The target was restriction endonuclease subunit S from bacteria.

Target sequence: MPEHWAIPALKFLLSTPITDGPHETPVPAEPQDGIVFISAEAVSSGRINFSKAWGYISRADHKRYSRKYKPQQGDIYMVKSGATTGITAMVEDNREFNIWSPLAAIRANSETAPKFLLYALRSTEFQAGVALNWSYGTQQNIGMNVLENLPLPIPPYKEQATIAATLERETARIDALIGKAEQSITLLKERRSAFITAAVTGQIDLRGKQ

Starting binder: MKLTKKQQKLMDGVLEYQKSEALIQIEENGKYSKKNIYEFSKYFIRRNLGITDEDLVKELADEYMEHFKDLQ

Backbone model:
């Protein structure tokens, strides 16, 4: 790590304390009458996928919940409970929605670039800190106070934007390569399965071959 | 009725979440709302599993609620 980087606790990079969605099961609403309401499943891919929302809540409940937390572009969600604990996604626009309690909402302060913070939270070192601090109850979870006190390295603000832009570009390139590799693996698995099936259903004859 | 692997994964996900929330509410308030969980499970089964047979919805929701019997 460069000497001019600091290693503050996460809470010192935020404009507000980490918060979450409501700790209750809201009365569901229909799409025409309600506000989309997301939980861990909607962010498990590393992006917010609103088509994976579990449902809608009433506008009255959204207004009430918004006193605690109202989504804002640049906010980062981290799953803090369940099988996908630690996964992050960023709010990319200003659409109207709200979140449920498995999502911790993390909001960068004016001296912290949101995209840099997103990548810092995804780092192997930070994620190891999350994993080392899991509760050992019935499922994986991490407390918001524990998250706030985890350290992460941070450069001066001017460097953050440059680093984030480079990371975004290079990770997109790597992700494209991963996608092509996964496609190739899928095709090879299909060929393996087709060969086995053909042999065991008599479509090809392997008797006497060596 | 047997759920598909995708339906079962979705059902397991919401179960994981609602059990966690119920335990928190028990710790904080001494109780949780089985009624809200039941109504939400029926809504979830209709919307997210695509099941429109109301007798089947009720059967699945009743089975789902069995996971909460031992929490309190």
């Amino acid at each position: 790590m460069p000497e001019h980087w600091a290693i503050p606790a996460l809470k010192f990079l935020l404009s507000t304390p980490i918060t979450d969605g409501p700790h209750e099961t809201p009365v569901p609403a229909e799409p025409q009458d309600g506000i989309v309401f997301i939980s861990a499943e909607a962010v498990s891919s590393g992006r917010i996928n609103f088509s994976k929302a579990w449902g809608y809540i009433s506008r009255a409940d959204h207004k009430r919940y918004s006193r605690k937390y109202k989504p804002q572009q640049g906010d980062i969600y981290m799953v803090k409970s369940g099988a996908t604990t630690g996964i992050t996604a960023m709010v990319e626009d200003n659409r109207e929605f709200n979140i449920w309690s498995p999502l911790a909402a993390i909001r960068a302060n004016s001296e912290t670039a949101p995209k840099f913070l997103l990548y810092a939270l995804r780092s192997t070192e930070f994620q190891a800190g999350v994993a080392l601090n899991w509760s050992y109850g019935t499922q994986q979870n991490i407390g918001m106070n524990v998250l706030e006190n985890l350290p992460l390295p941070i450069p001066p603000y001017k460097e953050q934007a440059t680093i984030a832009a480079t990371l975004e570009r290079e990770t997109a390139r790597i992700d494209a390569l991963i996608g092509k590799a996964e496609q190739s693996i899928t095709l090879l698995k299909e060929r393996r399965s087709a060969f086995i099936t053909a042999a065991v259903t008599g479509q090809i004859d392997l008797r006497g071959k060596q | 009725m047997k759920l598909t692997k995708k339906q079962q994964k979705l059902m397991d996900g919401v179960l994981e979440y609602q059990k966690s929330e119920a335990l928190i509410q028990i710790e904080e308030n001494g109780k949780y709302s089985k009624k809200n969980i039941y109504e939400f499970s029926k809504y979830f089964i209709r919307r997210n599993l695509g099941i429109t047979d109301e007798d089947l919805v009720k059967e699945l929701a009743d089975e789902y609620m069995e996971h909460f019997k031992d929490l309190q």

All structures and changes in binding described here were computed, not measured.

Trial 1 introduced S20N in the binder's first helix and Y43S and N48R in its second, giving a far better predicted binder. The starting design had no reliable placement on the target. Now N20 hydrogen-bonded to target T138 and Q139, R48 formed a salt bridge with target E41, and S43 grazed target P28. The new polar pairings plausibly anchored the binder, and all three substitutions were carried forward.

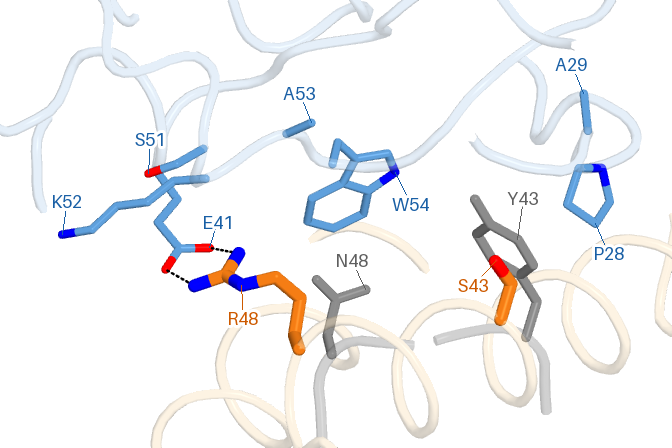
N48R and Y43S near target P28, E41 and K52, with old side chains gray, new ones orange and target residues blue. Only one of the repeated predictions is pictured each time, with dashes for its possible hydrogen bonds; the text follows the consensus of the predictions, so the two can differ.

Trial 2, N36R with S43Y, ranked far worse and was discarded. N36 had hydrogen-bonded to the backbone of target T25 and nestled against T25, P26 and V27. The variant could not be placed with confidence, perhaps because arginine was too long for that close approach.

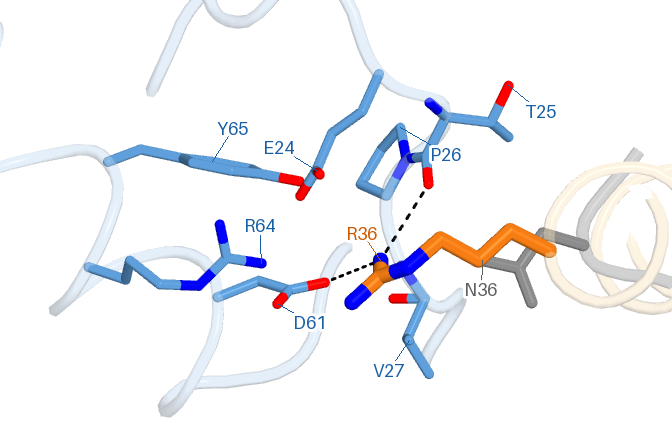
N36R beside target T25, P26 and V27.

Trial 3 paired S43Y with Y17E and was predicted to bind better. Y17 had lain against a broad patch including target S81, W100 and P102. Glutamate kept the W100 and P102 contacts and hydrogen-bonded to target S39 and the A40 backbone, while the restored Y43 rested against target P28 and G55. This became the best design so far, which suggested that N36R had been the liability in trial 2.

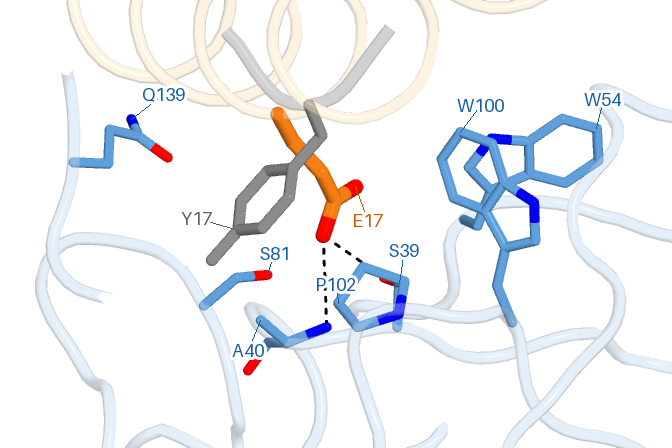
Y17E among target S39, A40, W100 and P102.

In trial 4, the predicted effect of E28Q, F40D and R47E was strongly negative, and they were dropped. E28 had hydrogen-bonded to target H23, F40 had covered target P28 and W54, and R47 had formed a salt bridge with target E30. No dependable complex emerged, possibly because one new carboxylate faced nonpolar rings and the other a like charge.

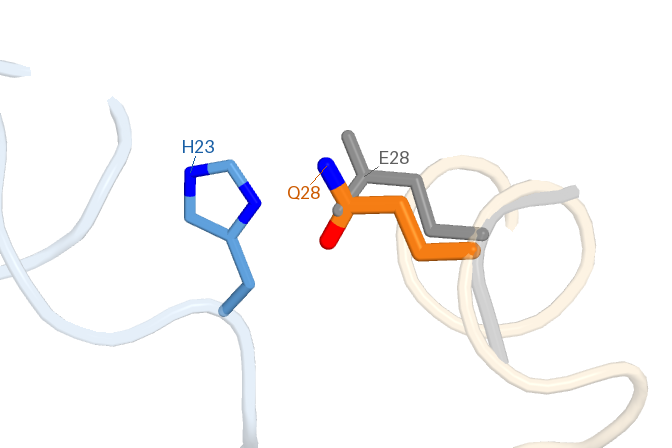
E28Q near target H23, overlaid on the earlier design's pose.

Trial 5 combined L10F, Q18L and E21W into a far poorer predicted binder, which was set aside. L10 had only brushed target E41, but Q18 had hydrogen-bonded to target T25, and E21 to target S101 beside W100 and P102. Replacing these polar groups with hydrophobic bulk may explain why the binder found no clear position.

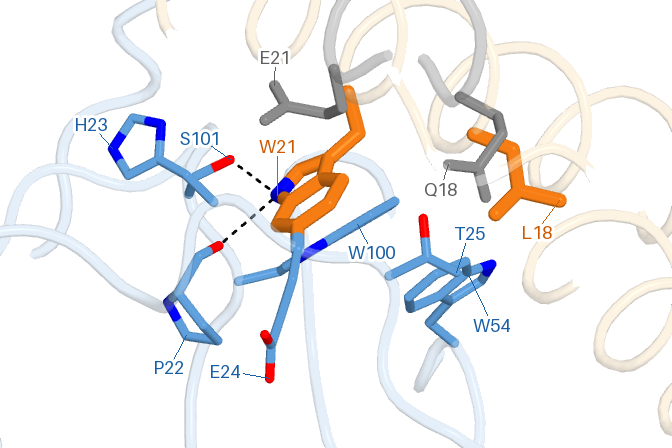
E21W and Q18L near target T25, W100 and S101.

Trial 6, E39F with R47Y, left predicted binding about the same and was not adopted. F39 kept the contact with target P28 and added V27. Y47 exchanged the salt bridge to target E30 for a hydrogen bond and stayed against P31. A positive charge at binder position 47 therefore seemed dispensable, at least alongside F39.

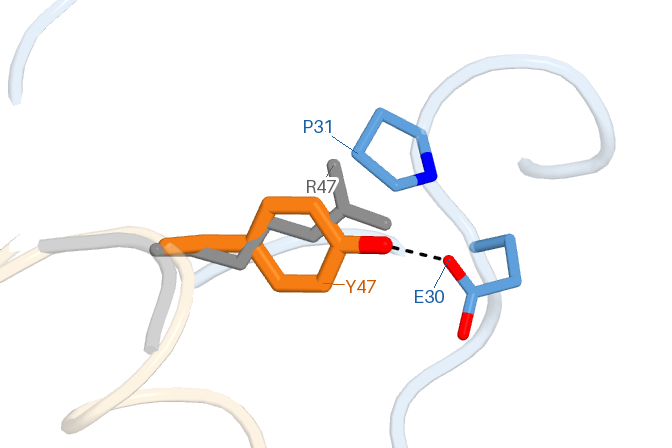
R47Y beside target E30 and P31.

With E16G and R48H, trial 7 was expected to be a weaker binder, and neither was kept. Glycine gave up the hydrogen bond from E16 to target Q139. Histidine, shorter than arginine and usually neutral, lost both the salt bridge to target E41 and a hydrogen bond to the A53 backbone. Either change could have mattered, as could glycine's tendency to loosen a helix.

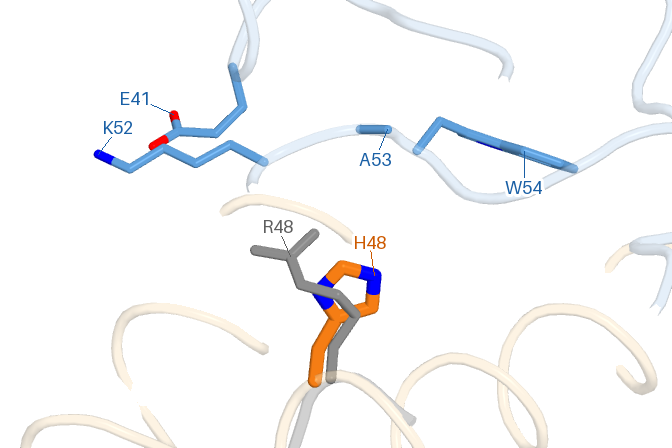
R48H near target E41, A53 and W54.

Trial 8 made E21R and I37V, ranked far worse and was abandoned. I37 had scarcely reached target T25, whereas E21 had fitted against target W100, S101 and P102. The longer, oppositely charged arginine was thus the likelier reason that no convincing complex formed, although it was not tested alone.

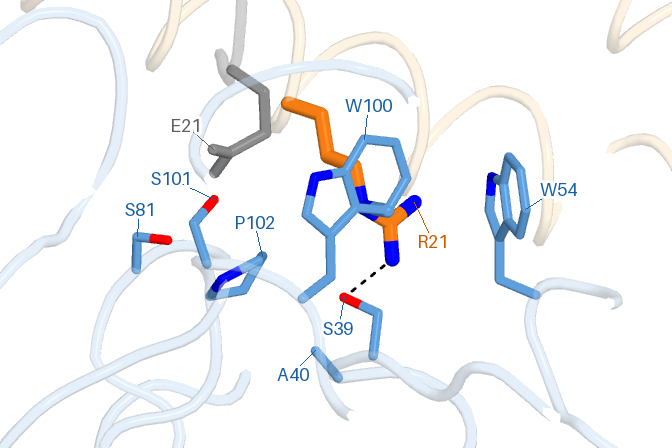
E21R among target W100, S101 and P102.

F40A and Y43F, in trial 9, gave a poorer predicted binder and were not retained. F43 preserved tyrosine's contacts with target P28 and G55, but A40 touched P28 without reaching W54. Binder F44 now met that tryptophan, while E17, Q18 and R48 lost hydrogen bonds. Removing the ring at position 40 may have unsettled the wider fit.

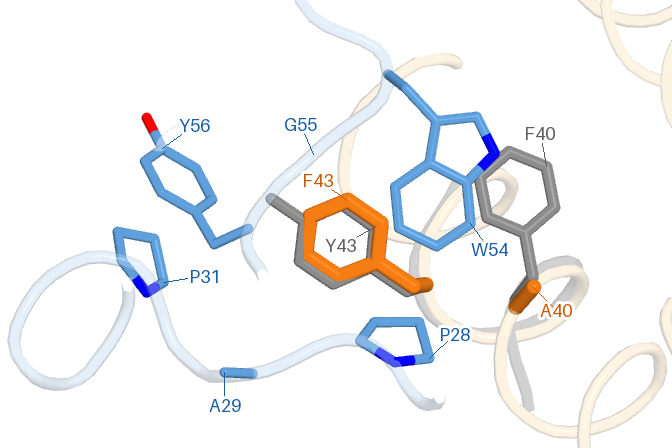
Y43F and F40A near target P28, W54 and G55.

Trial 10, carrying E16R, Q25V and Y43F, was predicted to bind far worse and went no further. R16 paired with target E41 in place of E16's bond to Q139, and valine could not keep Q25's hydrogen bond to target T25. The binder shifted, taking F43 off target G55 and E17 off target W100 and P102. The new salt bridge apparently did not make up for that displacement.

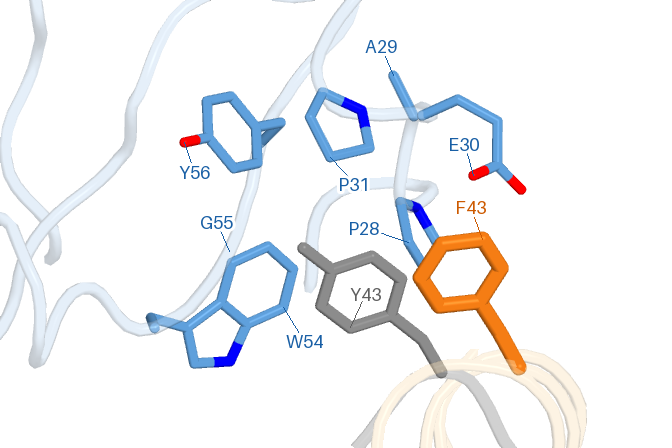
Y43F beside target P28, A29 and G55.

The predicted effect of N20R, N36D and R47G in trial 11 was strongly negative, so the best design so far stood. N20 had lain loosely near target T138 and Q139. Aspartate lacked the amide with which N36 probably donated its hydrogen bond to the target T25 backbone, and glycine had no side chain to offer target E30 or P31. Without a reliable model of the complex, these effects could not be separated.

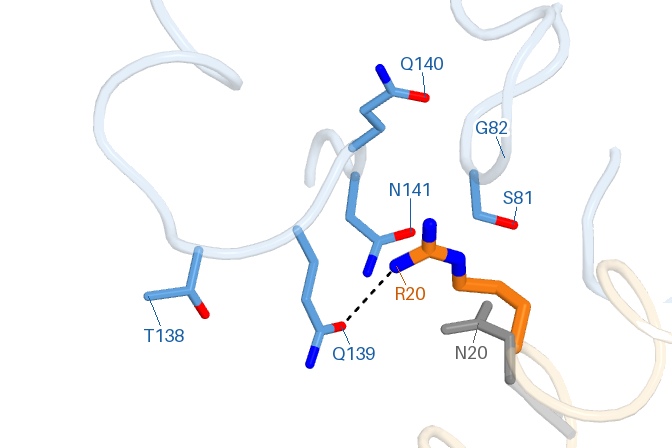
N20R near target S81, T138, Q139 and N141.

Trial 12 brought in I37H, Y43I and R47F, ranked far worse and was rejected. Position 37 remained at the fringe of target T25. I43 touched target P28 and A29 but not G55, and F47 lay against target E30 and P31 without a salt bridge. The binder also moved, drawing E17 away from target W100 and P102 and close to target E41, where like charges probably repelled.

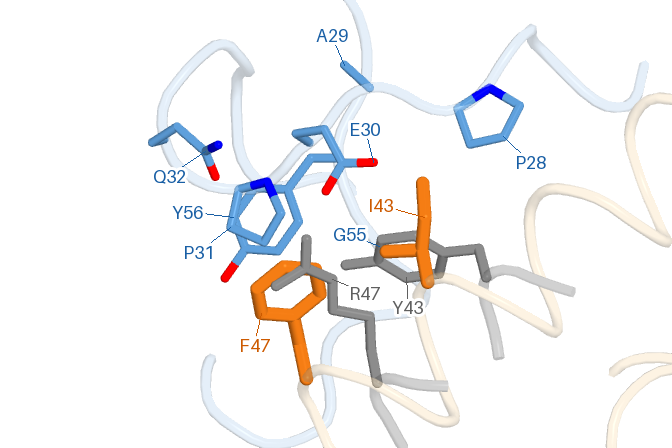
Y43I and R47F near target P28, A29, E30 and P31.

Trial 13, with E21R, F40I and Y43V, was expected to be a far weaker binder and was discarded. As in trial 8, arginine replaced the glutamate bonded to target S101, and no clear binding mode remained. The smaller, branched side chains at 40 and 43 may also have covered target P28, W54 and G55 less well than the rings had.

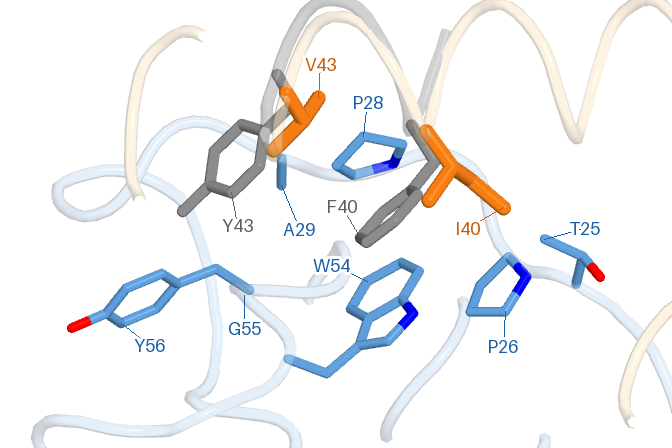
Y43V and F40I near target P28, W54 and G55, overlaid on the earlier design's pose.

Q25N, F40M and Y43L made trial 14 a poorer predicted binder, and none was kept. The shorter N25 only skimmed target H23, E24 and T25, losing glutamine's hydrogen bond. M40 still reached target P28 and W54, but L43 lost target G55, and binder R47 lost its salt bridge. Reach and shape seemed to matter even when polarity was broadly conserved.

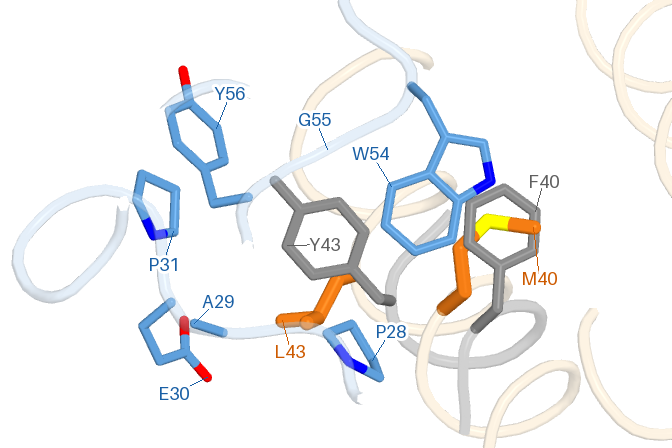
Y43L and F40M beside target P28, W54 and G55.

Trial 15 combined L10Y, F40Y and R48H, was predicted to bind worse and was set aside. Y10 made no lasting contact, while Y40 kept target P28 and W54 and added T25. H48 again lacked arginine's links to target E41 and A53. That echo of trial 7 implicated position 48, although binder E17 and Q18 also lost hydrogen bonds.

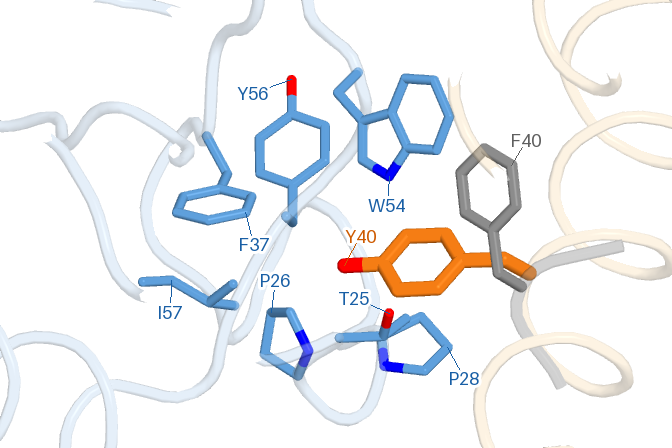
F40Y near target T25, P28 and W54.

In trial 16, L10N, E17L and Q25N ranked far worse and were dropped. L10 had been peripheral, but leucine could not reproduce E17's hydrogen bonds to target S39 and A40, and N25 had already fallen short of its T25 bond in trial 14. Together these losses may have left the binder without a definite placement.

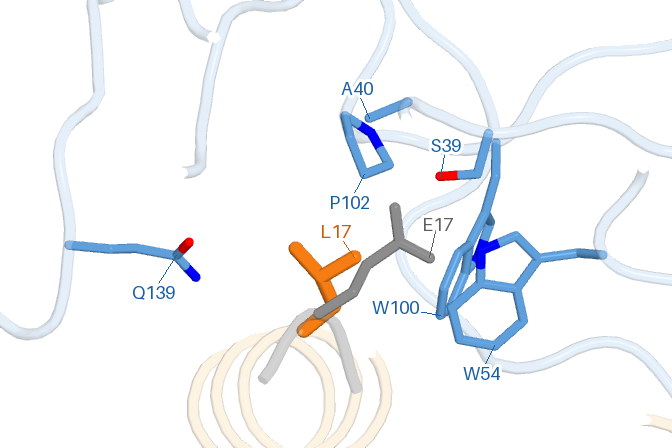
E17L among target S39, A40, W100 and P102.

Trial 17 introduced Q18Y, N20L and Q25Y, whose predicted effect was strongly negative, and they were not kept. Both glutamines had hydrogen-bonded to target T25, and N20 had bordered polar target residues including S81 and N141. No trustworthy complex resulted, perhaps because rigid rings and a nonpolar leucine suited these surfaces poorly.

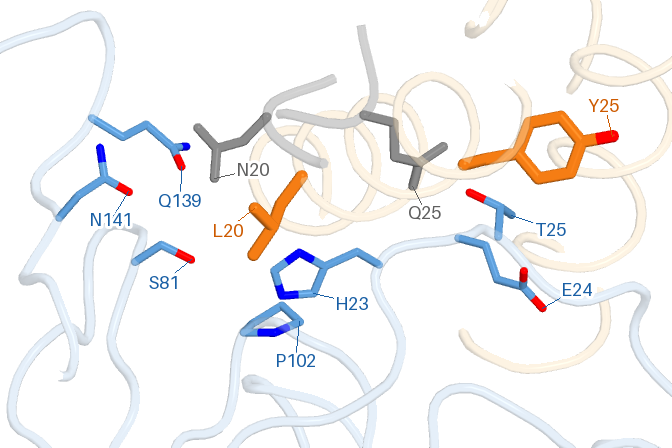
Q25Y and N20L near target H23, T25, S81 and Q139, overlaid on the earlier design's pose.

The best design overall came from trial 3. It differed from the start by Y17E, S20N and N48R, had a confidently modelled interface and was predicted to bind far better.

Final binder: MKLTKKQQKLMDGVLEEQKNEALIQIEENGKYSKKNIYEFSKYFIRRRLGITDEDLVKELADEYMEHFKDLQ

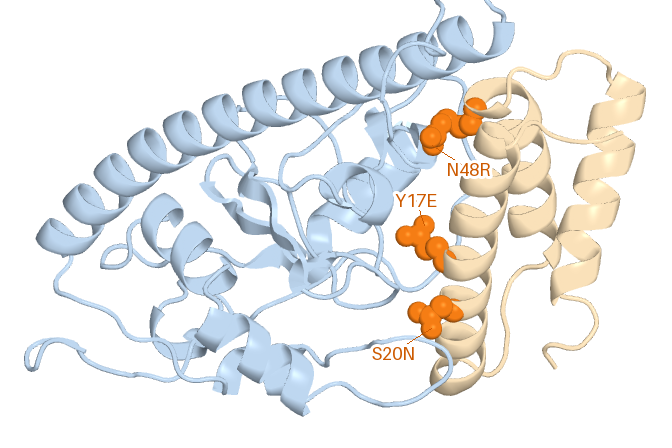
The final complex, with the target pale blue, the binder pale orange and side chains that differ from the start as orange spheres.

The predictions favored a polar face on the binder's first helix: E17 and E21 hydrogen-bonding around target S39, A40 and S101, glutamines at 18 and 25 reaching target T25, and E16 and E28 meeting target Q139 and H23. On the second helix they favored N36 against the target T25 backbone, aromatic rings at 40 and 43 over target P28, W54 and G55, and R48 paired with target E41. Position 47 could engage target E30 with arginine or, alongside F39, tyrosine.

Because substitutions came in groups, these preferences remained inferences. The predictions argued against reversing charges, replacing the first helix's hydrogen-bonding residues with hydrophobic ones, shrinking the aromatic pair, and shortening the side chains at 25 and 48.